Student: The target is a PepSY domain-containing protein from Comamonadaceae: MKTLTASRLATAALLALGACSSAFAHGKVECPEHPKAEWRPHTELQQKLEKEGWVVRRMEKTPTCYEVYAKDPQGKRIEAFFDPKTFERVEER

The starting antibody Fv is: VH: QVQLVQSGAEVKKPGASVKVSCKASGYSDGPLFINWVRQAPRQGLEWMGMINVDFGRTRYAQKFKDRVTMTRDTSTSTVYMELSSLRSEDTAVYYCARLELLDYYGEGTEYWGQGTLVTVSS VL: DIVMTQTPLSLSVTPGQPASISCRSSESLDKGFGKNRLYWYLHKPGQPPQLLIYLVSNRYSGVPDRFSGSGSGTDFTLKISRVEAEDVGVYYCMQSTGFPGTFGGGTKVEIK

Modelled complex:
């Protein structure tokens, strides 16, 4: 993701509707909420994943997660979501 | 080489919907995001949204969020952009594009469909 | 949304002469992991947009070296050192540092 300024405005609209808009994308992924000050730098997450053998190709912010598009060490394309404070991977339900 | 082939021109009445297809062929290593960009007559280019073909994840520009739906069919390597509640100002050429140089590291190739003219008139 | 403002709106250029197009963003593009994601496109009627420059200053494959890009922060420039007949069309800057990606209003380049 380039920047998430517009995504914050979209998140406000979601609160007004009370419905999960991510249903269009085969479910949604919500990470534990943390104040933005507690979000660790995305470069630390990228470095962690690259040490694990991932090739990170794209990173985006959602309201609650870092969203990562990468290749794993075997070259398989991966979509993954991470808690921006703990860097734990959060699975789609 | 990736090629993007779009469905043909359409004429619609106000209030209707249009669904434009974009079939991808060929091989690419990068993330499979298909972007949709339109240009109305005498207007500039306008980004509408994108869909990841492998995972189905969508993101829409706020202007279109309530009227656009993007879907994919992985078995045919085809994405669809559906725009509902059409108005005369939606008359435009609609392009699908794989914009690999928008990746985080700025690597890859740009591929554009040929464009689909959608005309909305009463 | 980040607003991209292009100047001038049009240029009428004698063949072989230089052209310069300015693009200004409403917020700095020099931040975050999407920093300096600034692109230049040429759009000719009946064709898809053609990428010329990516990430401010890199020429896309097949683009002649008479095209160059520069800038940082909020101010960006596309230069054509010697305009040729095939360079006619509408030029757009585009940013993807912010969401949504946004295009400038366009600069029409004509031969006089």

Tutor: Every structure and effect on binding here is computed, not measured.

Student: Numbering each chain sequentially, with H: for heavy, L: for light and no prefix for the target, take H:phenylalanine 33 to leucine, H:tyrosine 104 to leucine and H:tyrosine 105 to phenylalanine. Is that better or worse than the start, our reference?

Tutor: H:Phe33 rests against Arg58 and Tyr69. Both binder tyrosines contact Gln46, with H:Tyr104 pairing backbones with Arg57 and H:Tyr105 hydrogen-bonding to Gln46 and Glu50. Predicted binding is worse. No reliable pose emerges, so lost rings and hydroxyls are only a plausible cause.

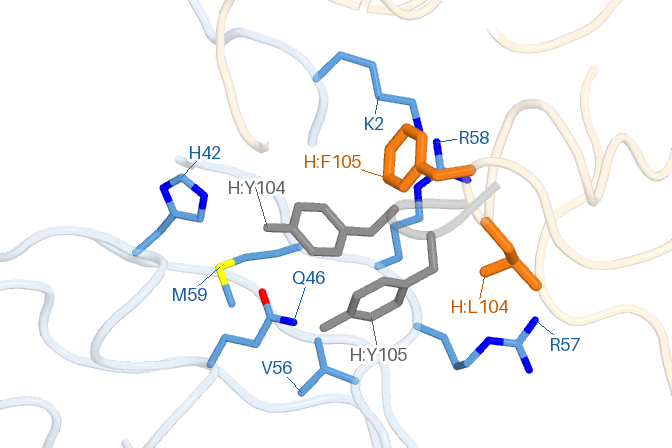
H:Tyrosine 104 to leucine and H:tyrosine 105 to phenylalanine appear near Gln46 and Arg57, with old side chains gray, new ones orange and target residues blue. Dashes in these pictures mark polar contacts in a single prediction; the text goes by what most predictions agree on, which may be fewer bonds.

Student: How should I rank H:glycine 30 to tyrosine, H:proline 31 to leucine and H:aspartate 54 to asparagine?

Tutor: H:Gly30 grazes Arg57 and Arg77, H:Pro31 leans on Arg57, and H:Asp54 forms a salt bridge with Arg77. The prediction falls far below the reference. The pose is uncertain, but neutralizing the aspartate or crowding the glycine's site could contribute.

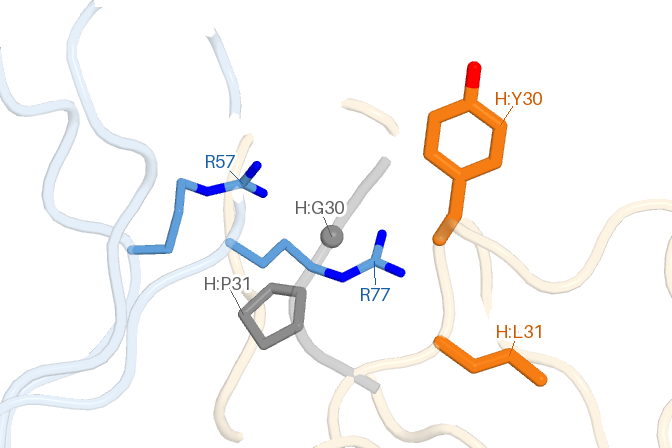
H:Glycine 30 to tyrosine and H:proline 31 to leucine are shown with Arg57 and Arg77.

Student: Should I prioritize H:asparagine 52 to aspartate with L:phenylalanine 33 to leucine?

Tutor: H:Asn52 brushes Tyr69, while L:Phe33 lies against His42, Met59, Glu60 and Lys61. Deprioritize it; predicted binding falls. Without a dependable pose, the contacts can't explain why.

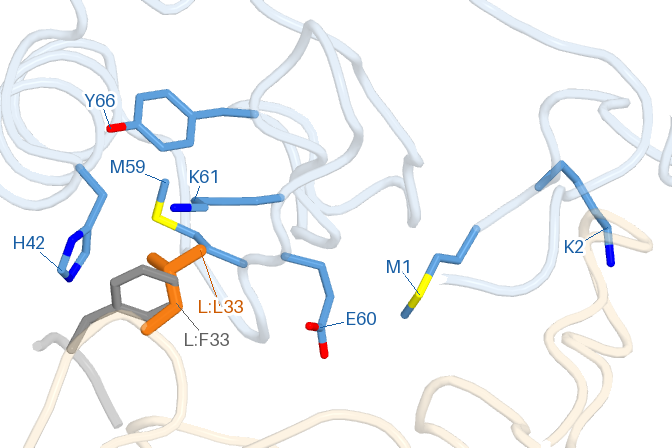
L:Phenylalanine 33 to leucine is shown with His42, Met59, Glu60 and Lys61.

Student: Would H:asparagine 52 to aspartate, L:phenylalanine 33 to isoleucine and L:glycine 98 to glutamine bind better or worse?

Tutor: The first two start with those same contacts, and L:Gly98 has no stable partner. Worse; modelled binding drops. In a shifted pose, L:Ile33 keeps the ring's partners and adds Tyr66. H:Asp52 hydrogen-bonds to Tyr69 but sits near Glu79, so repulsion may hurt both variants carrying it.

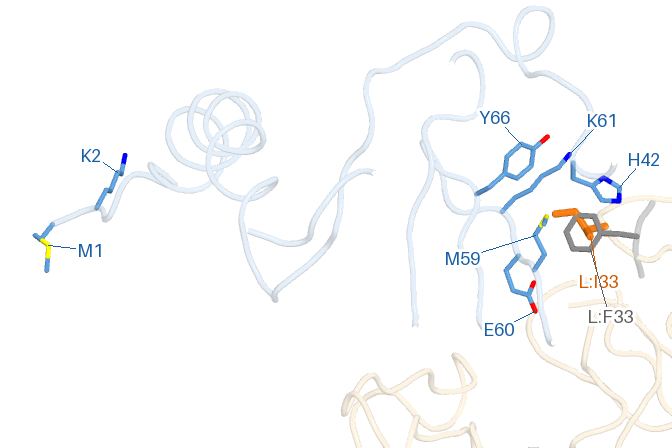
L:Phenylalanine 33 to isoleucine is shown with His42, Met59 and Tyr66.

Student: Where does H:glycine 30 to aspartate with H:arginine 57 to lysine rank?

Tutor: H:Gly30 skims Arg57 and Arg77; H:Arg57 lies against Glu79 and Phe81 and forms salt bridges with Glu79 and Glu92. This is predicted far below the reference, with no trustworthy pose. Lysine keeps the charge but may miss arginine's broad, flat reach across two carboxylates, though either substitution could be responsible.

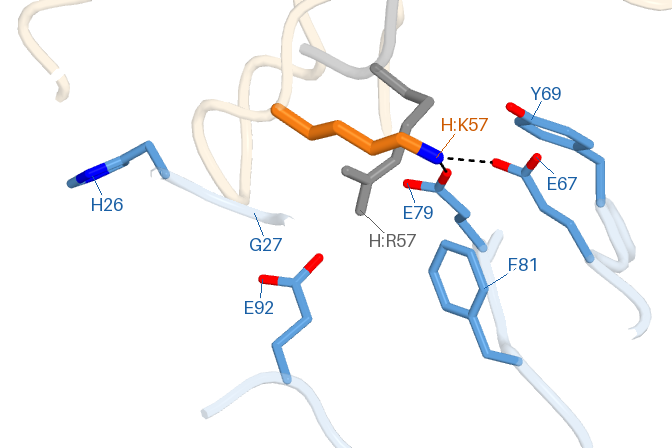
H:Arginine 57 to lysine is shown with Glu79, Phe81 and Glu92.

Student: Should I prioritize H:proline 31 to phenylalanine, L:phenylalanine 33 to isoleucine and L:serine 96 to asparagine?

Tutor: H:Pro31 meets Arg57, L:Phe33 covers His42 and Met59 through Lys61, and L:Ser96 has no lasting contact. Yes; predicted binding rises, and this becomes the reference. The pose shifts, H:Phe31 reaches Arg57, Tyr69, Ala70 and Arg77, and L:Ile33 adds Tyr66, while L:Asn96 stays unengaged. Broader packing probably helps, since aromatic rings sit well against arginines, but no substitution is isolated.

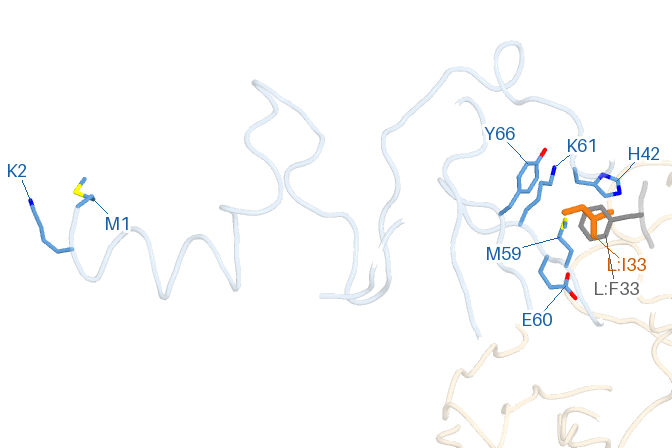
L:Phenylalanine 33 to isoleucine appears beside His42, Lys61 and Tyr66.

Student: Is H:phenylalanine 33 to glutamate with H:tyrosine 104 to aspartate better or worse than that?

Tutor: H:Phe33 sits against Arg58 and Tyr69, and H:Tyr104 now only grazes Arg57. Predicted binding is far worse. H:Glu33 lands near Glu79, and the shifted pose loses the salt bridge from H:Asp54 to Arg77. Trading aromatic packing for repulsion is a likely cost.

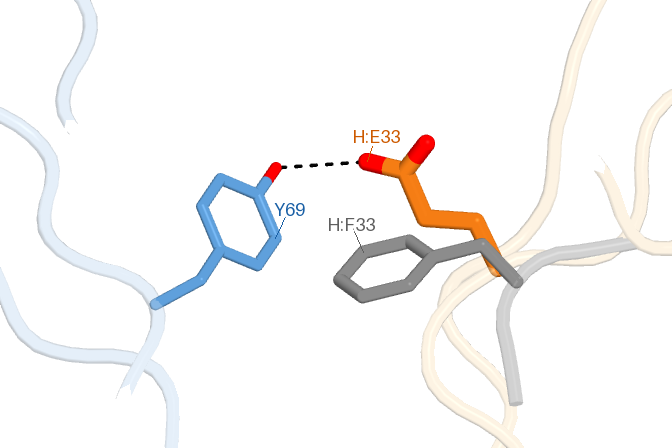
H:Phenylalanine 33 to glutamate is shown with Tyr69.

Student: How does L:lysine 31 to glutamine with L:lysine 35 to proline rank?

Tutor: Neither lysine holds a steady contact. The prediction is far above the reference, so both substitutions carry forward. The backbone of L:Gln31 hydrogen-bonds to Lys61, while L:Pro35 has no stable partner. As the pose adjusts, H:Asp29 pairs with Arg57, H:Arg59 pairs with Glu67, and H:Leu102 settles against Arg58. Less positive charge near Lys61 or a stiffer loop could explain the gain.

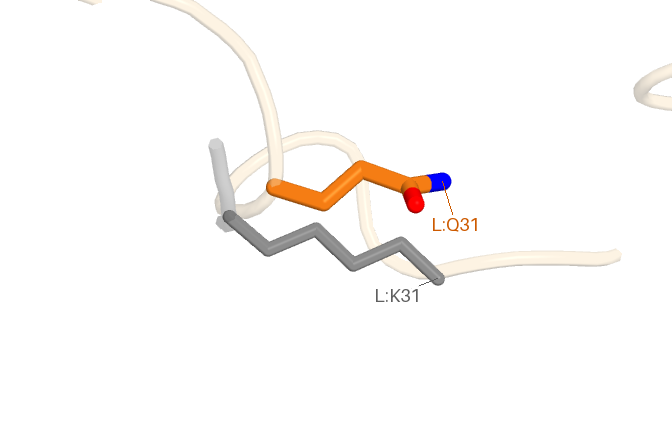
L:Lysine 31 to glutamine is shown with no target residue near enough to draw.

Student: Does L:glutamine 31 to asparagine with L:glycine 34 to threonine deserve priority?

Tutor: L:Gln31 has that bond to Lys61, and L:Gly34 brushes His42. No; expected binding falls sharply. The pose moves and L:Asn31 loses the bond, while L:Thr34 still only brushes His42. Because the bond comes from the backbone, I suspect altered loop shape, which either substitution could cause.

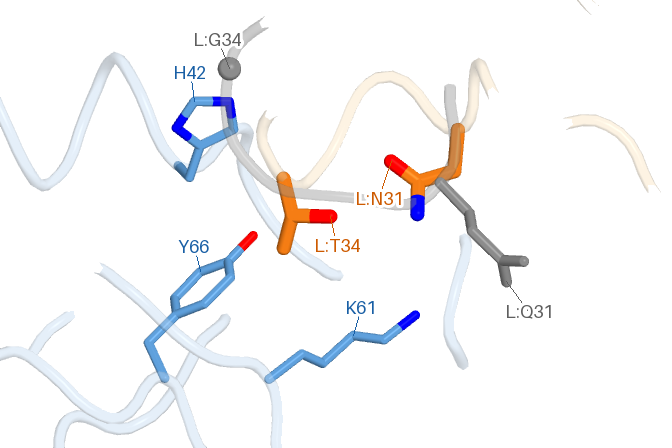
L:Glutamine 31 to asparagine and L:glycine 34 to threonine appear with His42, Lys61 and Tyr66.

Student: I might order H:phenylalanine 33 to glutamate with L:isoleucine 33 to serine. Better or worse?

Tutor: H:Phe33 covers Arg58 and Tyr69; L:Ile33 covers His42, Met59 through Lys61, and Tyr66. Computed binding is much worse, and the pose is unresolved. Polar replacements probably strip hydrophobic packing from two patches at once.

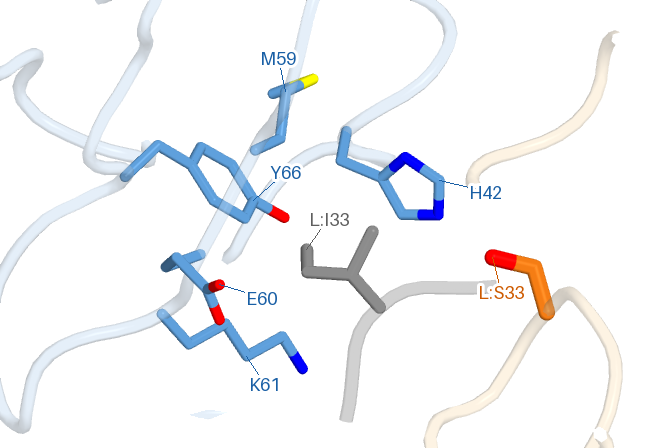
L:Isoleucine 33 to serine is shown with His42, Met59 and Tyr66.

Student: Where would you rank H:leucine 32 to glutamine with L:arginine 37 to tyrosine?

Tutor: H:Leu32 has no regular partner, whereas L:Arg37 hydrogen-bonds to the Met59 backbone and forms a salt bridge with Glu60. Far below the reference, by prediction. In a shifted pose, H:Gln32 bonds to the backbones of Arg77 and Ile78, and L:Tyr37 leans on Arg58. Those gains apparently can't offset losing the arginine's bonds and the links from H:Asp29 to Arg57 and Arg77.

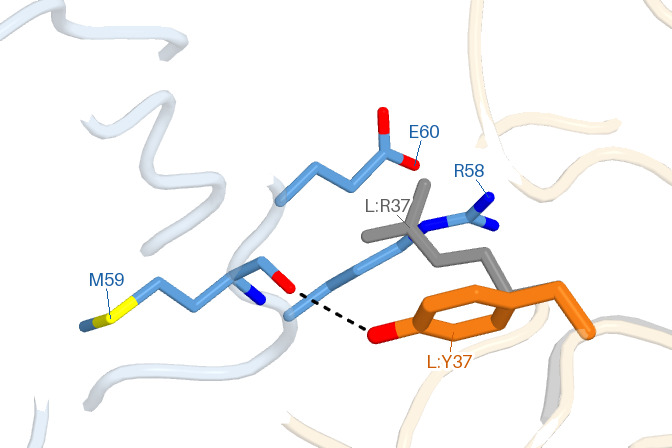
L:Arginine 37 to tyrosine is shown with Arg58, Met59 and Glu60.

Student: Should I prioritize H:valine 53 to phenylalanine with L:arginine 37 to tyrosine?

Tutor: H:Val53 makes no consistent contact, and L:Arg37 holds Met59 and Glu60. No; predicted binding drops steeply. There is no convincing pose, but neutral tyrosine cannot replace a salt bridge, which may matter again.

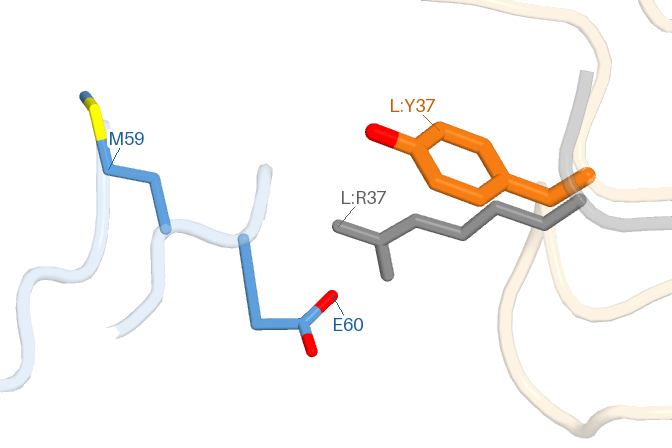
L:Arginine 37 to tyrosine appears beside Met59 and Glu60.

Student: Would H:leucine 32 to glutamine, H:leucine 99 to valine and H:threonine 109 to arginine be better or worse?

Tutor: Only H:Leu99 reaches the target, grazing Arg58. Modelled binding is far worse. The antibody sits differently, with H:Val99 just reaching Leu15 and Leu17. Direct contacts explain little; perhaps the original residues support the loops' shapes.

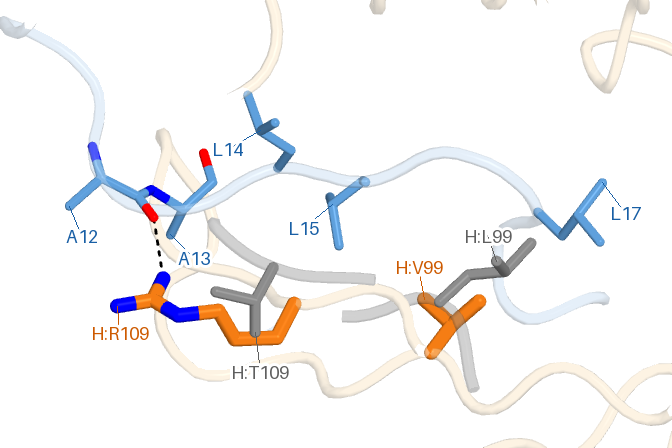
H:Leucine 99 to valine and H:threonine 109 to arginine appear with Leu15 and Leu17.

Student: How do you rank H:glycine 30 to asparagine, L:aspartate 30 to leucine and L:arginine 37 to tyrosine?

Tutor: The H:Gly30 backbone bonds to Arg77, L:Asp30 has no steady partner, and L:Arg37 engages Met59 and Glu60. The prediction is far below the reference. H:Asn30 keeps its backbone bond, but L:Tyr37 disengages, and the shifted pose loses packing from H:Leu102, H:Asp103 and H:Tyr104. H:Arg59 picks up Glu60, seemingly without compensating.

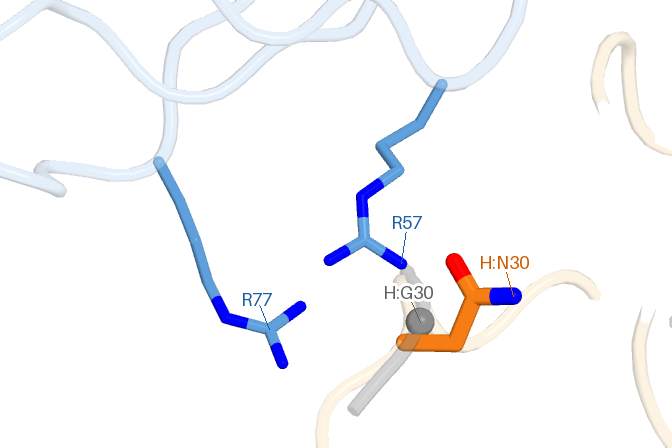
H:Glycine 30 to asparagine is shown with Arg57 and Arg77.

Student: Is the variant with H:glycine 30 to asparagine, H:asparagine 52 to alanine and L:arginine 37 to tyrosine a priority?

Tutor: H:Gly30 and L:Arg37 start as just described, and H:Asn52 lightly touches Tyr69. No; expected binding falls a long way. H:Asn30 retains its bond, but H:Ala52 and L:Tyr37 lack stable contacts. Despite new backbone bonds to His42 and Arg58, H:Asp29 loses its salt bridge to Arg57 and H:Leu102 its packing against Arg58. Removing L:Arg37 is the recurring suspect, though it never occurs alone.

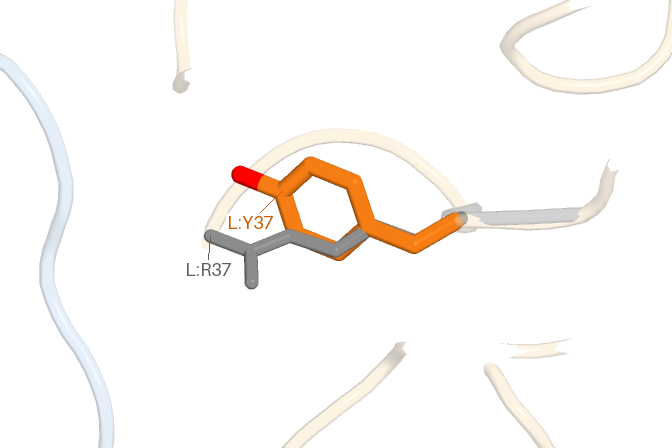
L:Arginine 37 to tyrosine is shown with no target residue within drawing range.

Student: Does H:aspartate 54 to threonine with H:leucine 102 to methionine bind better or worse?

Tutor: H:Asp54 pairs with Arg77, and H:Leu102 rests against Arg58. Predicted binding is much worse. H:Thr54 hardly reaches Arg77, H:Met102 has no stable contact, and H:Asp29 loses its salt bridge to Lys71. Lost charge pairing and lost packing may both contribute.

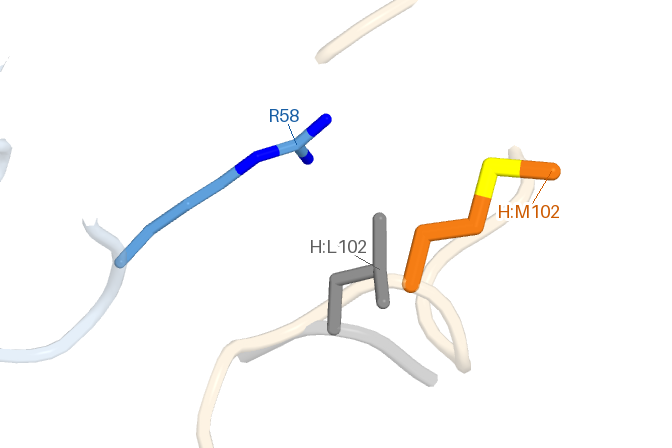
H:Leucine 102 to methionine is shown with Arg58.

Student: Which design comes out best overall?

Tutor: The one combining H:proline 31 to phenylalanine, L:phenylalanine 33 to isoleucine, L:serine 96 to asparagine, L:lysine 31 to glutamine and L:lysine 35 to proline. It is predicted to bind far better than the start, with moderate confidence in its interface.

Its sequence is: VH: QVQLVQSGAEVKKPGASVKVSCKASGYSDGFLFINWVRQAPRQGLEWMGMINVDFGRTRYAQKFKDRVTMTRDTSTSTVYMELSSLRSEDTAVYYCARLELLDYYGEGTEYWGQGTLVTVSS VL: DIVMTQTPLSLSVTPGQPASISCRSSESLDQGIGPNRLYWYLHKPGQPPQLLIYLVSNRYSGVPDRFSGSGSGTDFTLKISRVEAEDVGVYYCMQNTGFPGTFGGGTKVEIK

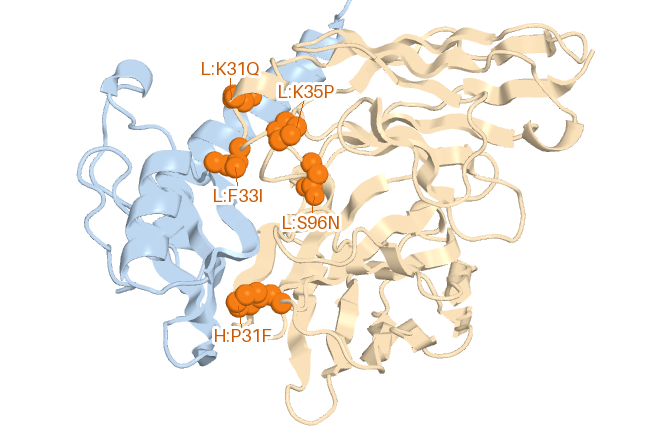
The whole complex shows the target in pale blue and the binder in pale orange, with side chains that differ from the start as orange spheres.

Student: So what does this target want from a binder?

Tutor: The predictions favor aromatic rings around Tyr69 and the nearby arginines, supplied by H:Phe31, H:Phe33 and H:Phe55, and a hydrophobic side chain such as L:Ile33 among His42, Met59 and Tyr66. H:Leu102, H:Tyr104 and H:Tyr105 cover the strand from Val55 to Met59.

They also favor charges matched patch by patch. Acidic H:Asp29, H:Asp54 and H:Asp103 meet the basic group of Arg57, Lys71 and Arg77. Arginines serve the acidic sites: H:Arg57 for Glu79 and Glu92, H:Arg59 for Glu67, and L:Arg37 for Glu60. Near Lys61, L:Gln31 and L:Pro35 together are preferred over lysines.

They disfavor placing acids near Glu79, giving up those salt bridges, and making the packing residues polar. Since every variant combines substitutions, each single-position preference remains an inference.